Side-chain changes in a minibinder against PadR

The surface that this binder covered on PadR, a transcriptional regulator from Bacillota, ran from a largely hydrophobic patch on the helices, past acidic side chains and tyrosines, to a loop carrying a proline and another tyrosine. All the structures here, and every rise or fall in binding, came from computation and were never checked by experiment.

Target sequence: MEESQLLKGILEGCVLAIIAAGETYGYEIISVLADYGFNDIQDGTLYPVLTRLEKRDLIVCRIGKSPYGPKRKYFRISEEGKAYLEQFKKTYLDITERANSIILGDGEKHEKKSD

Starting binder, 70 residues: SPPASINELLARYRALREEGERAYVALKERYERLGGKSPPMARLLREFARAFERNDFRAAERYKRELEAL

In silico complex, binder last:
């Protein structure tokens, strides 16, 4: 099973939500994803997502300076990104409810007398 | 459930990097006092800084200990 295809739209929403919580950078996003159980997300998977979000003006980039390291791209959410994220949350909940009804069968809201 | 909010995780990572920055400045000063001509120190300083860039605090601590042993 190709998990990458299933994760594609979900990962984008997760990444945008992380950036909405506070200004951050790629390796930090990978660490947050790993803390939530997405342990196989690497820079080769993440950076195309960041590029798409930036091209769509959902996030903005600045170059950060460091006394001890190379310059680093920091990302923050734009106003368009905030609006997109709110709509993504609604769509995600709606789609997953509908998909669960089909895939799981028991996800349909039949009242059960299991008590 | 997640162990902490995303905000709390980001704040914790920032604090660790800020602490590491202070250590890096001190070790880099020592390197420069030695004339900036120790290839092992120069390499370890780069790897220490790179570990923080990569959010790899375990590796950062390892490189710090190696630098302090020189």
């Amino acid at each position: 099973m190709e998990e990458s295809q299933l994760l594609k739209g979900i990962l984008e929403g997760c990444v945008l939500a992380i950036i909405a919580a506070g200004e951050t950078y790629g390796y930090e996003i990978i660490s947050v994803l790993a803390d939530y159980g997405f342990n196989d997300i690497q820079d080769g998977t993440l950076y195309p997502v960041l590029t798409r979000l930036e091209k769509r003006d959902l996030i903005v980039c600045r170059i950060g300076k460091s006394p001890y390291g190379p310059k680093r791209k920091y990302f923050r959410i734009s106003e368009e990104g905030k609006a997109y994220l709110e709509q993504f949350k609604k769509t995600y909940l709606d789609i997953t409810e509908r998909a669960n009804s089909i895939i799981l069968g028991d996800g349909e809201k039949h009242e059960k007398k299991s008590d | 459930s997640p162990p902490a909010s995303i905000n709390e995780l980001l704040a914790r990572y920032r604090a660790l990097r800020e602490e590491g920055e202070r250590a890096y400045v001190a070790l880099k000063e020592r390197y420069e006092r030695l004339g900036g001509k120790s290839p092992p120190m120069a390499r370890l300083l780069r790897e220490f800084a790179r570990a923080f860039e990569r959010n790899d605090f375990r590796a950062a601590e390892r490189y710090k200990r190696e630098l302090e042993a020189l």

The binder's first helix laid I6, L9 and L10 across the patch around target I18, A21, V32 and Y36, while binder Y13 and R17 met the target's acidic D35 and E28. The end of the second helix and the loop after it covered target Y25 and Y27, and both helices gathered around target Y68. Each mutant was made from the running best, initially the starting design, and compared with it.

1. E53F left computed binding about the same. The glutamate, in the binder's second helix, had a backbone hydrogen bond to target Y25, which survived the swap. The new ring also touched target Y68 and R72, while binder E21 lost contact with target P67. The trade brought no clear benefit, and the change was not kept.

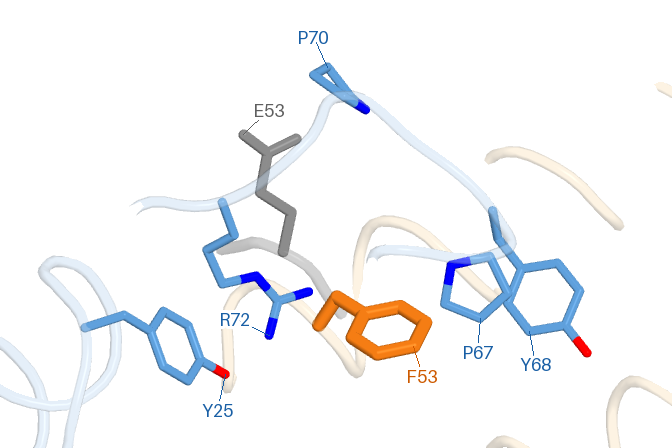
E53F, with the old side chain in gray, the new one in orange, and target residues including Y25, Y68 and R72 in blue. In every panel, a dashed line is a polar contact in that particular model; the description keeps to bonds found in a majority of the models.

2. R17L was predicted to diminish binding. From the first helix, arginine had formed a salt bridge with target E28 and both touched and hydrogen-bonded to target Y25. Leucine made only a backbone hydrogen bond to target Y68. Although binder R14 took up a bridge to E28, the lost interactions probably outweighed any relief from removing a positive charge near target R72. Arginine stayed.

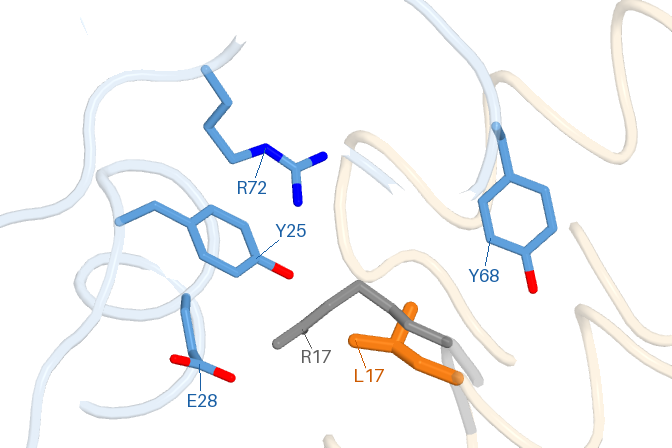
R17L beside target Y25, E28, Y68 and R72.

3. With Y24Q, computed binding held about level. Glutamine rested against target Y68 from the binder's first helix, as tyrosine had, and binder Y13 gained a hydrogen bond to the backbone of target S31. An aromatic ring seemed unnecessary here, but the mutant did not displace the running best.

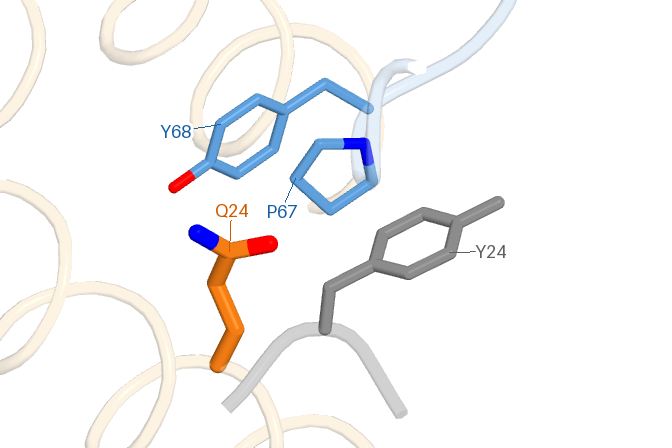
Y24Q next to target P67 and Y68.

4. I6N made little difference to predicted binding. Isoleucine, early in the first helix, had nestled among target I18, A21, V32 and Y36. Asparagine kept I18 and Y36 and added hydrogen bonding to the latter, while binder L9 and Y13 reached target V32. These gains may have offset the lost hydrophobic contact. The change was not carried forward.

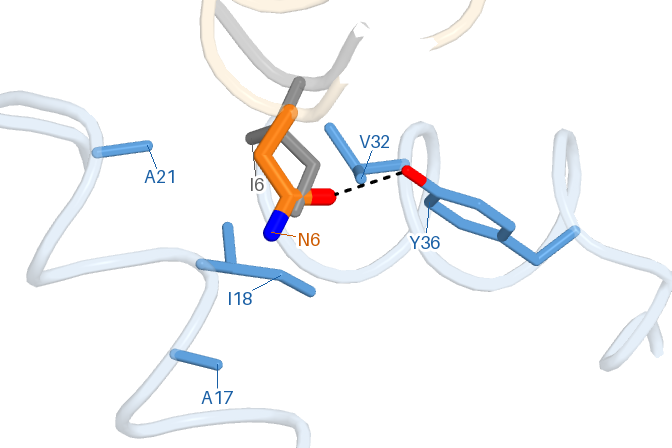
I6N among target I18, A21, V32 and Y36.

5. I6Y sent computed binding down sharply. The mutant could not be placed reliably on the target, so there were no new contacts to interpret. A plausible explanation is that the long, rigid tyrosine did not fit the space isoleucine had filled between the target's helices. It was discarded.

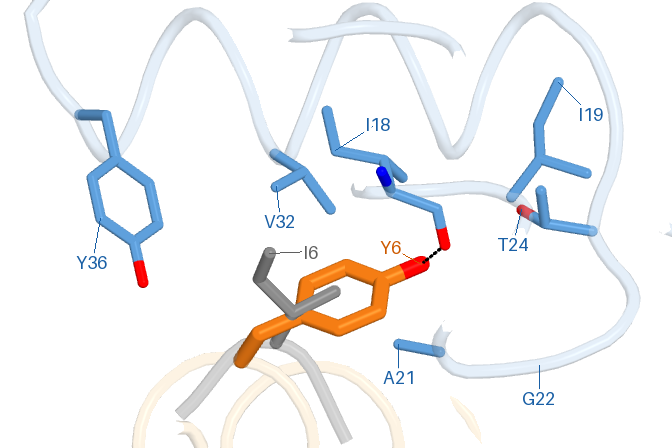
I6Y with target I18, A21, V32 and Y36.

6. Computed binding was essentially unchanged by A49I. Both side chains touched target Y68 from the second helix, but in the mutant binder F52 lost contact with that tyrosine, and binder E21 with target P67. The extra bulk seemed to redistribute contacts around the target loop without improving them, and alanine remained.

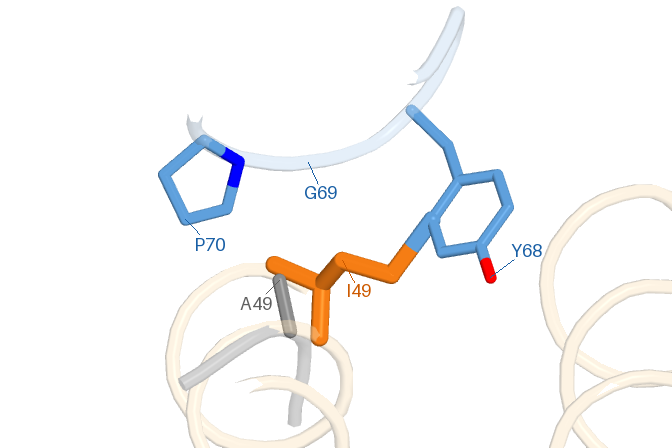
A49I near target Y68, G69 and P70.

7. L9Y/R14W was predicted to diminish binding greatly. In the first helix, L9 had lain against target D35 and Y36, while R14 only grazed target E23 and E28. With both made aromatic, no dependable arrangement of the complex emerged. Crowding was a possible cause, but neither change could be blamed alone, and both were dropped.

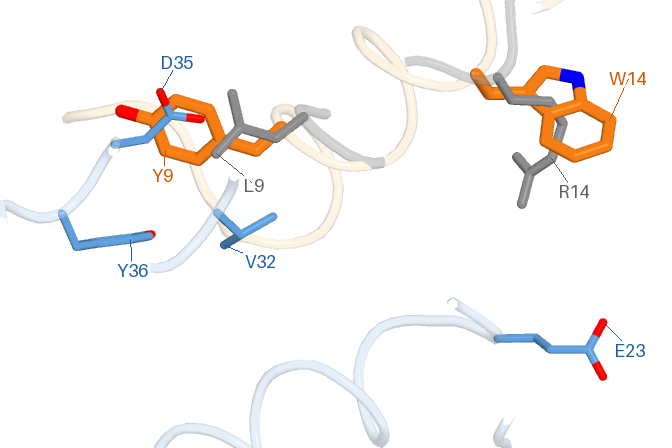
L9Y/R14W with target E23, V32, D35 and Y36.

8. With R17F, computed binding went far down, and the binder's position on the target became uncertain. Phenylalanine could supply neither arginine's salt bridge to target E28 nor a side-chain hydrogen bond to target Y25. Together with the leucine mutant, this suggested that hydrophobic side chains suited this polar spot poorly. Arginine was retained.

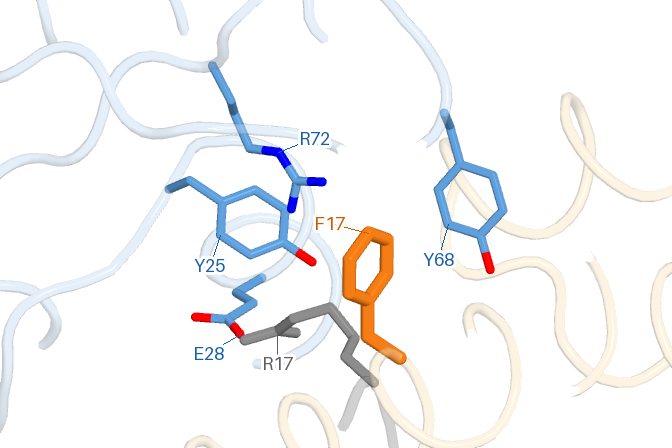
R17F with target Y25, E28, Y68 and R72.

9. F52K/N55D brought computed binding down steeply and was set aside. Binder F52, in the second helix, had leaned on target Y68, while N55, in the following loop, touched target Y27 and hydrogen-bonded to S31. The mutant gave no trustworthy complex. Lysine may have spoiled a hydrophobic contact, or aspartate may have been repelled by target E28, but the effects could not be separated.

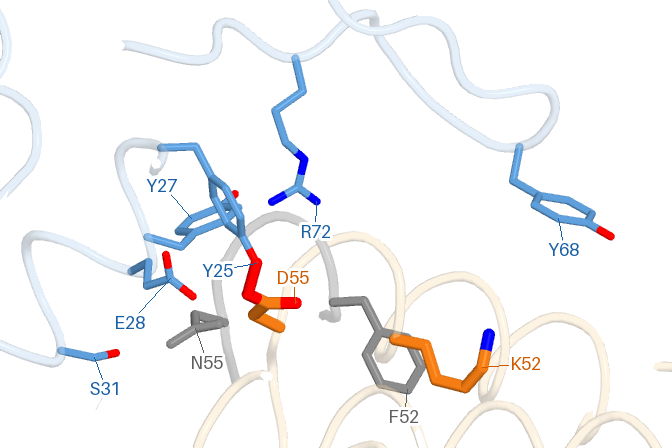
F52K/N55D with target Y27, E28, S31 and Y68.

10. L10V was predicted to diminish binding. Leucine had stretched from the first helix to target A21, G22 and E28, whereas valine reached only E28. New contacts elsewhere, including a salt bridge from binder R14 to target E28, did not make up the difference. Valine's shorter, more closely branched shape probably fitted less well, and leucine stayed.

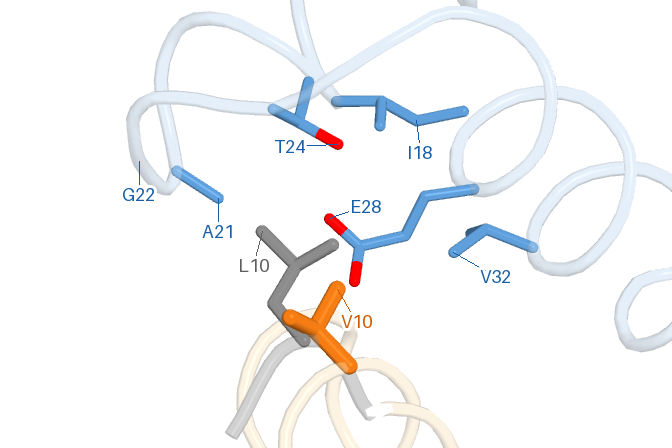
L10V facing target A21, G22, E28 and V32.

11. Computed binding went down with I6F/R14F. In the first helix, F6 touched target A17, I18 and Y36 but gave up A21 and V32. F14 settled against target A21, G22 and E28, where arginine had made little contact. Meanwhile binder L10 lost target G22 and E28, and binder A4 lost its backbone hydrogen bond to target Y36. The rings may have gained their contacts at their neighbors' expense, and neither was kept.

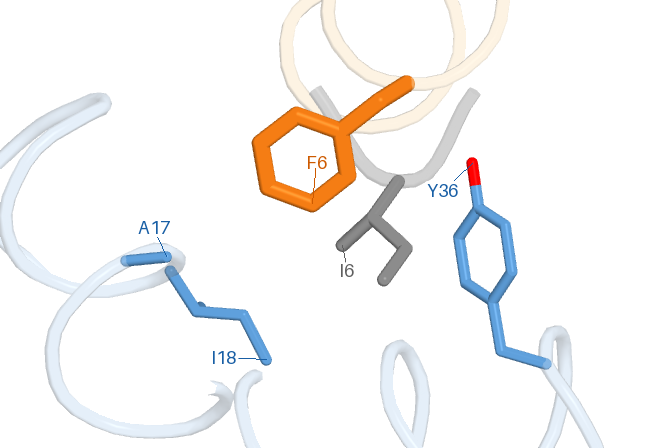
I6F near target A17, I18 and Y36, with the old binder laid onto the new pose.

12. R54G lowered predicted binding. At the end of the second helix, arginine had lain against target Y27 and hydrogen-bonded to it, while glycine scarcely reached it. Binder R17 also lost its hydrogen bond to target Y25. Uncovering Y27 was a likely cost, and glycine's flexibility may also have loosened the helix. R54 remained.

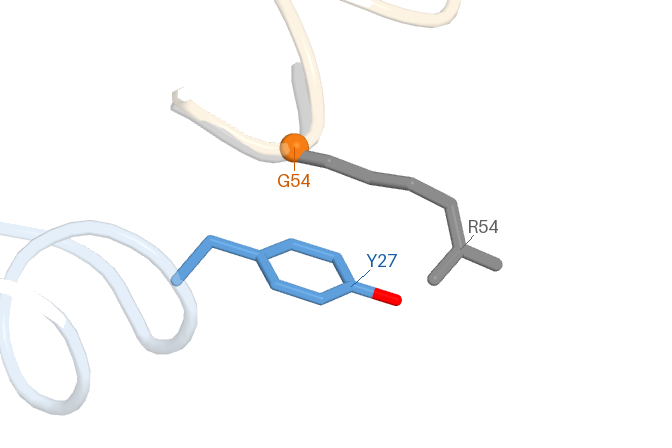
R54G beside target Y27.

13. P2M had no appreciable effect on computed binding. In the loop before the binder's first helix, neither proline nor methionine made lasting contact with the target. The added hydrophobic side chain apparently had nothing to settle against, and the running best stood.

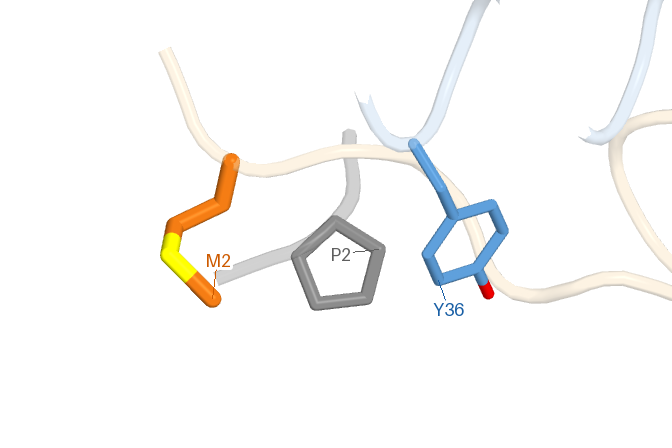
P2M with target Y36.

14. With L10I, computed binding went down. Isoleucine touched target E28 and V32 but missed A21 and G22, and the surrounding contacts shifted much as they had with valine. Since isoleucine and leucine are the same size, shape was the likelier issue: both replacements branch right beside the backbone, while leucine branches farther out. Leucine was again retained.

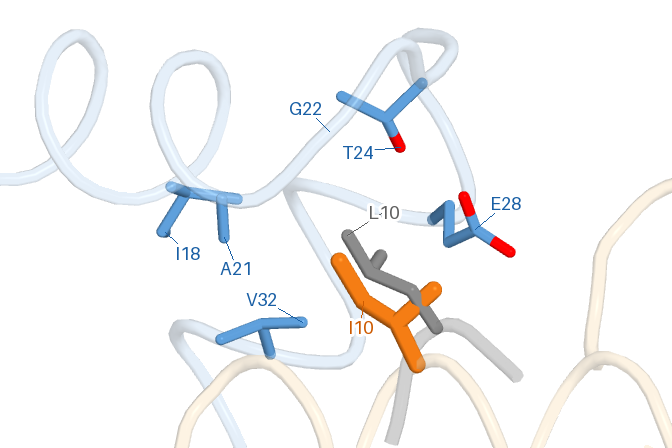
L10I facing target A21, G22, E28 and V32.

15. F52L was predicted to boost binding. Leucine kept the second helix's contact with target Y68. Farther away, binder L9 and L10 gained target V32, and binder R12 formed a salt bridge with target D35. However, L10 let go of target A21 and G22, and binder Y13 of target E28, so those contacts were not indispensable. The smaller side chain may have let the binder settle differently, though the local contact did not explain the gain. This mutant became the running best.

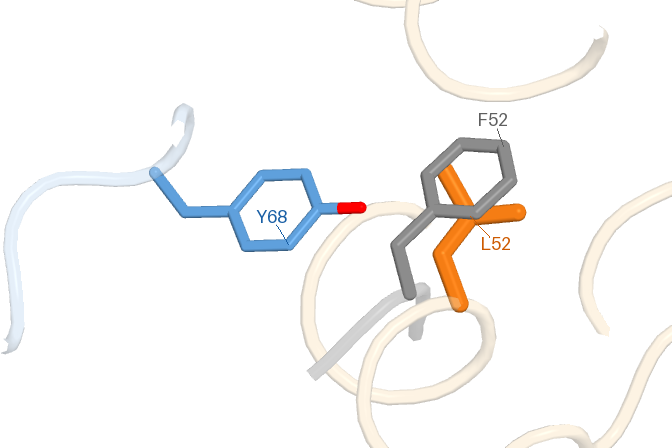
F52L against target Y68.

16. Added to the F52L design, P2F/A49R drove computed binding down. Binder position 2 still had no lasting partner, and arginine at 49 met target G69 and P70 instead of Y68. Binder V25 picked up target Y68, but binder L10, R17 and E21 lost close contact with target V32, E28 and P67, respectively. Its location made A49R the likelier cause, although it was not tested alone. Both changes were dropped.

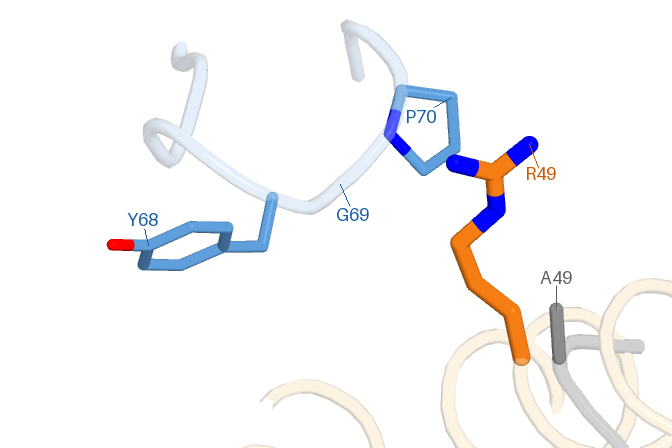
A49R near target Y68, G69 and P70.

17. Computed binding went up with I6P/N55V. Proline touched only Y36 of the target patch that isoleucine had covered, but it is often well tolerated at the start of a helix. In the binder's loop, valine exchanged asparagine's hydrogen bonds to target S31 and the Y27 backbone for a snug fit against Y27, E28 and S31. Binder L10 regained target A21 and G22 and added T24, while binder R12 lost its salt bridge and R14 drew back from target E23 and E28. Neither change could be credited alone, and both joined F52L in the running best.

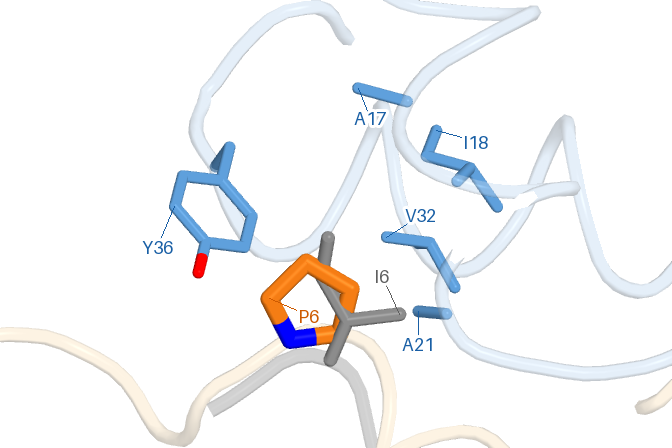
I6P with target I18, A21, V32 and Y36.

18. R14Y was predicted to diminish binding. Where arginine had only brushed target E23 and E28 from the first helix, tyrosine hydrogen-bonded to the E23 backbone, and binder R17 gained a hydrogen bond to target Y74. Binder L10, one turn away, lost target T24 and E28. The new bonds may have been worth less than the fit they disturbed, and the change was not kept.

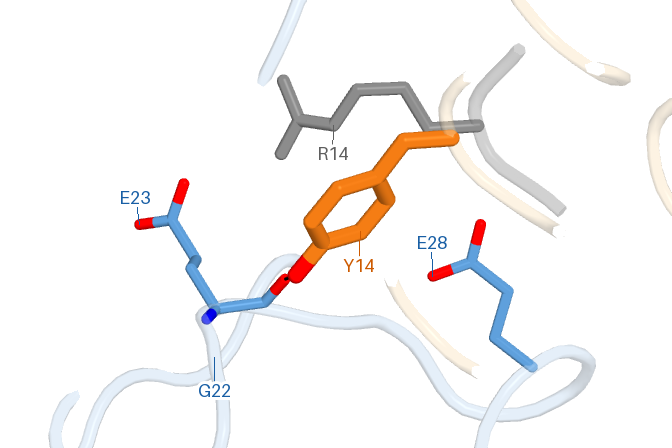
R14Y beside target G22, E23 and E28.

19. With Y13M/R17H, both in the first helix, computed binding went down. Tyrosine had touched target E28, S31 and V32 and hydrogen-bonded to D35 and the S31 backbone, while methionine kept only E28. Histidine hydrogen-bonded to target Y25 and E28 but lacked arginine's salt bridge. Binder E21 also lost its polar links to target Y68 and R72. Either change could have been costly, and neither was carried forward.

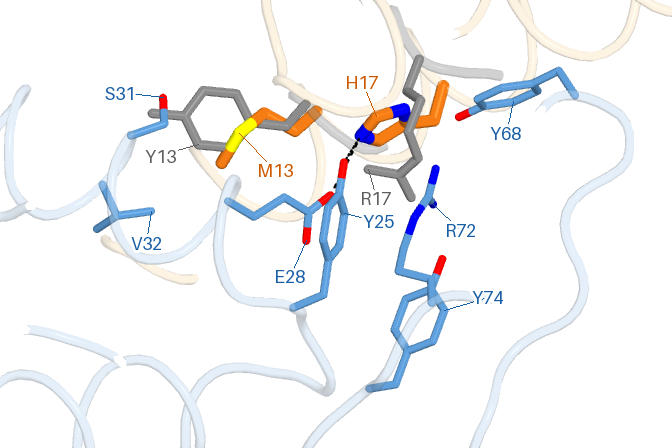
Y13M/R17H among target Y25, E28, S31, V32 and R72.

The best design overall was I6P/F52L/N55V, with predicted binding far above that of the start.

Final sequence: SPPASPNELLARYRALREEGERAYVALKERYERLGGKSPPMARLLREFARALERVDFRAAERYKRELEAL

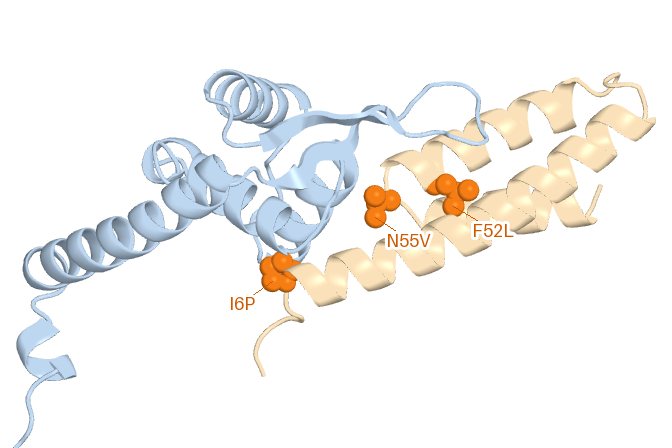
The whole final complex, with the target in pale blue, the binder in pale orange, and the side chains changed by I6P/F52L/N55V as orange spheres.

The predictions favored a binder whose first helix combined well-shaped hydrophobic side chains with polar ones. Binder L9 and L10 covered the patch around target A21, V32 and Y36, with leucine preferred at 10 over valine or isoleucine. Binder Y13 supplied a ring and a hydrogen bond to target D35, and position 17 did best with an arginine bridging to target E28. At binder position 6, compact side chains were accepted, including proline when paired with valine at 55.

Around the second helix, the predictions favored leucine at binder position 52 against target Y68, which binder E21, Y24 and A49 also surrounded. Target Y27 was best covered by the long, hydrogen-bonding binder R54 with the small, hydrophobic V55 beside it. The binder changes they disfavored were aromatic rings at 6 or 14, hydrophobic residues at 17, glycine at 54, and the charged pair F52K/N55D. Extra bulk at 2 or 49 offered no predicted gain.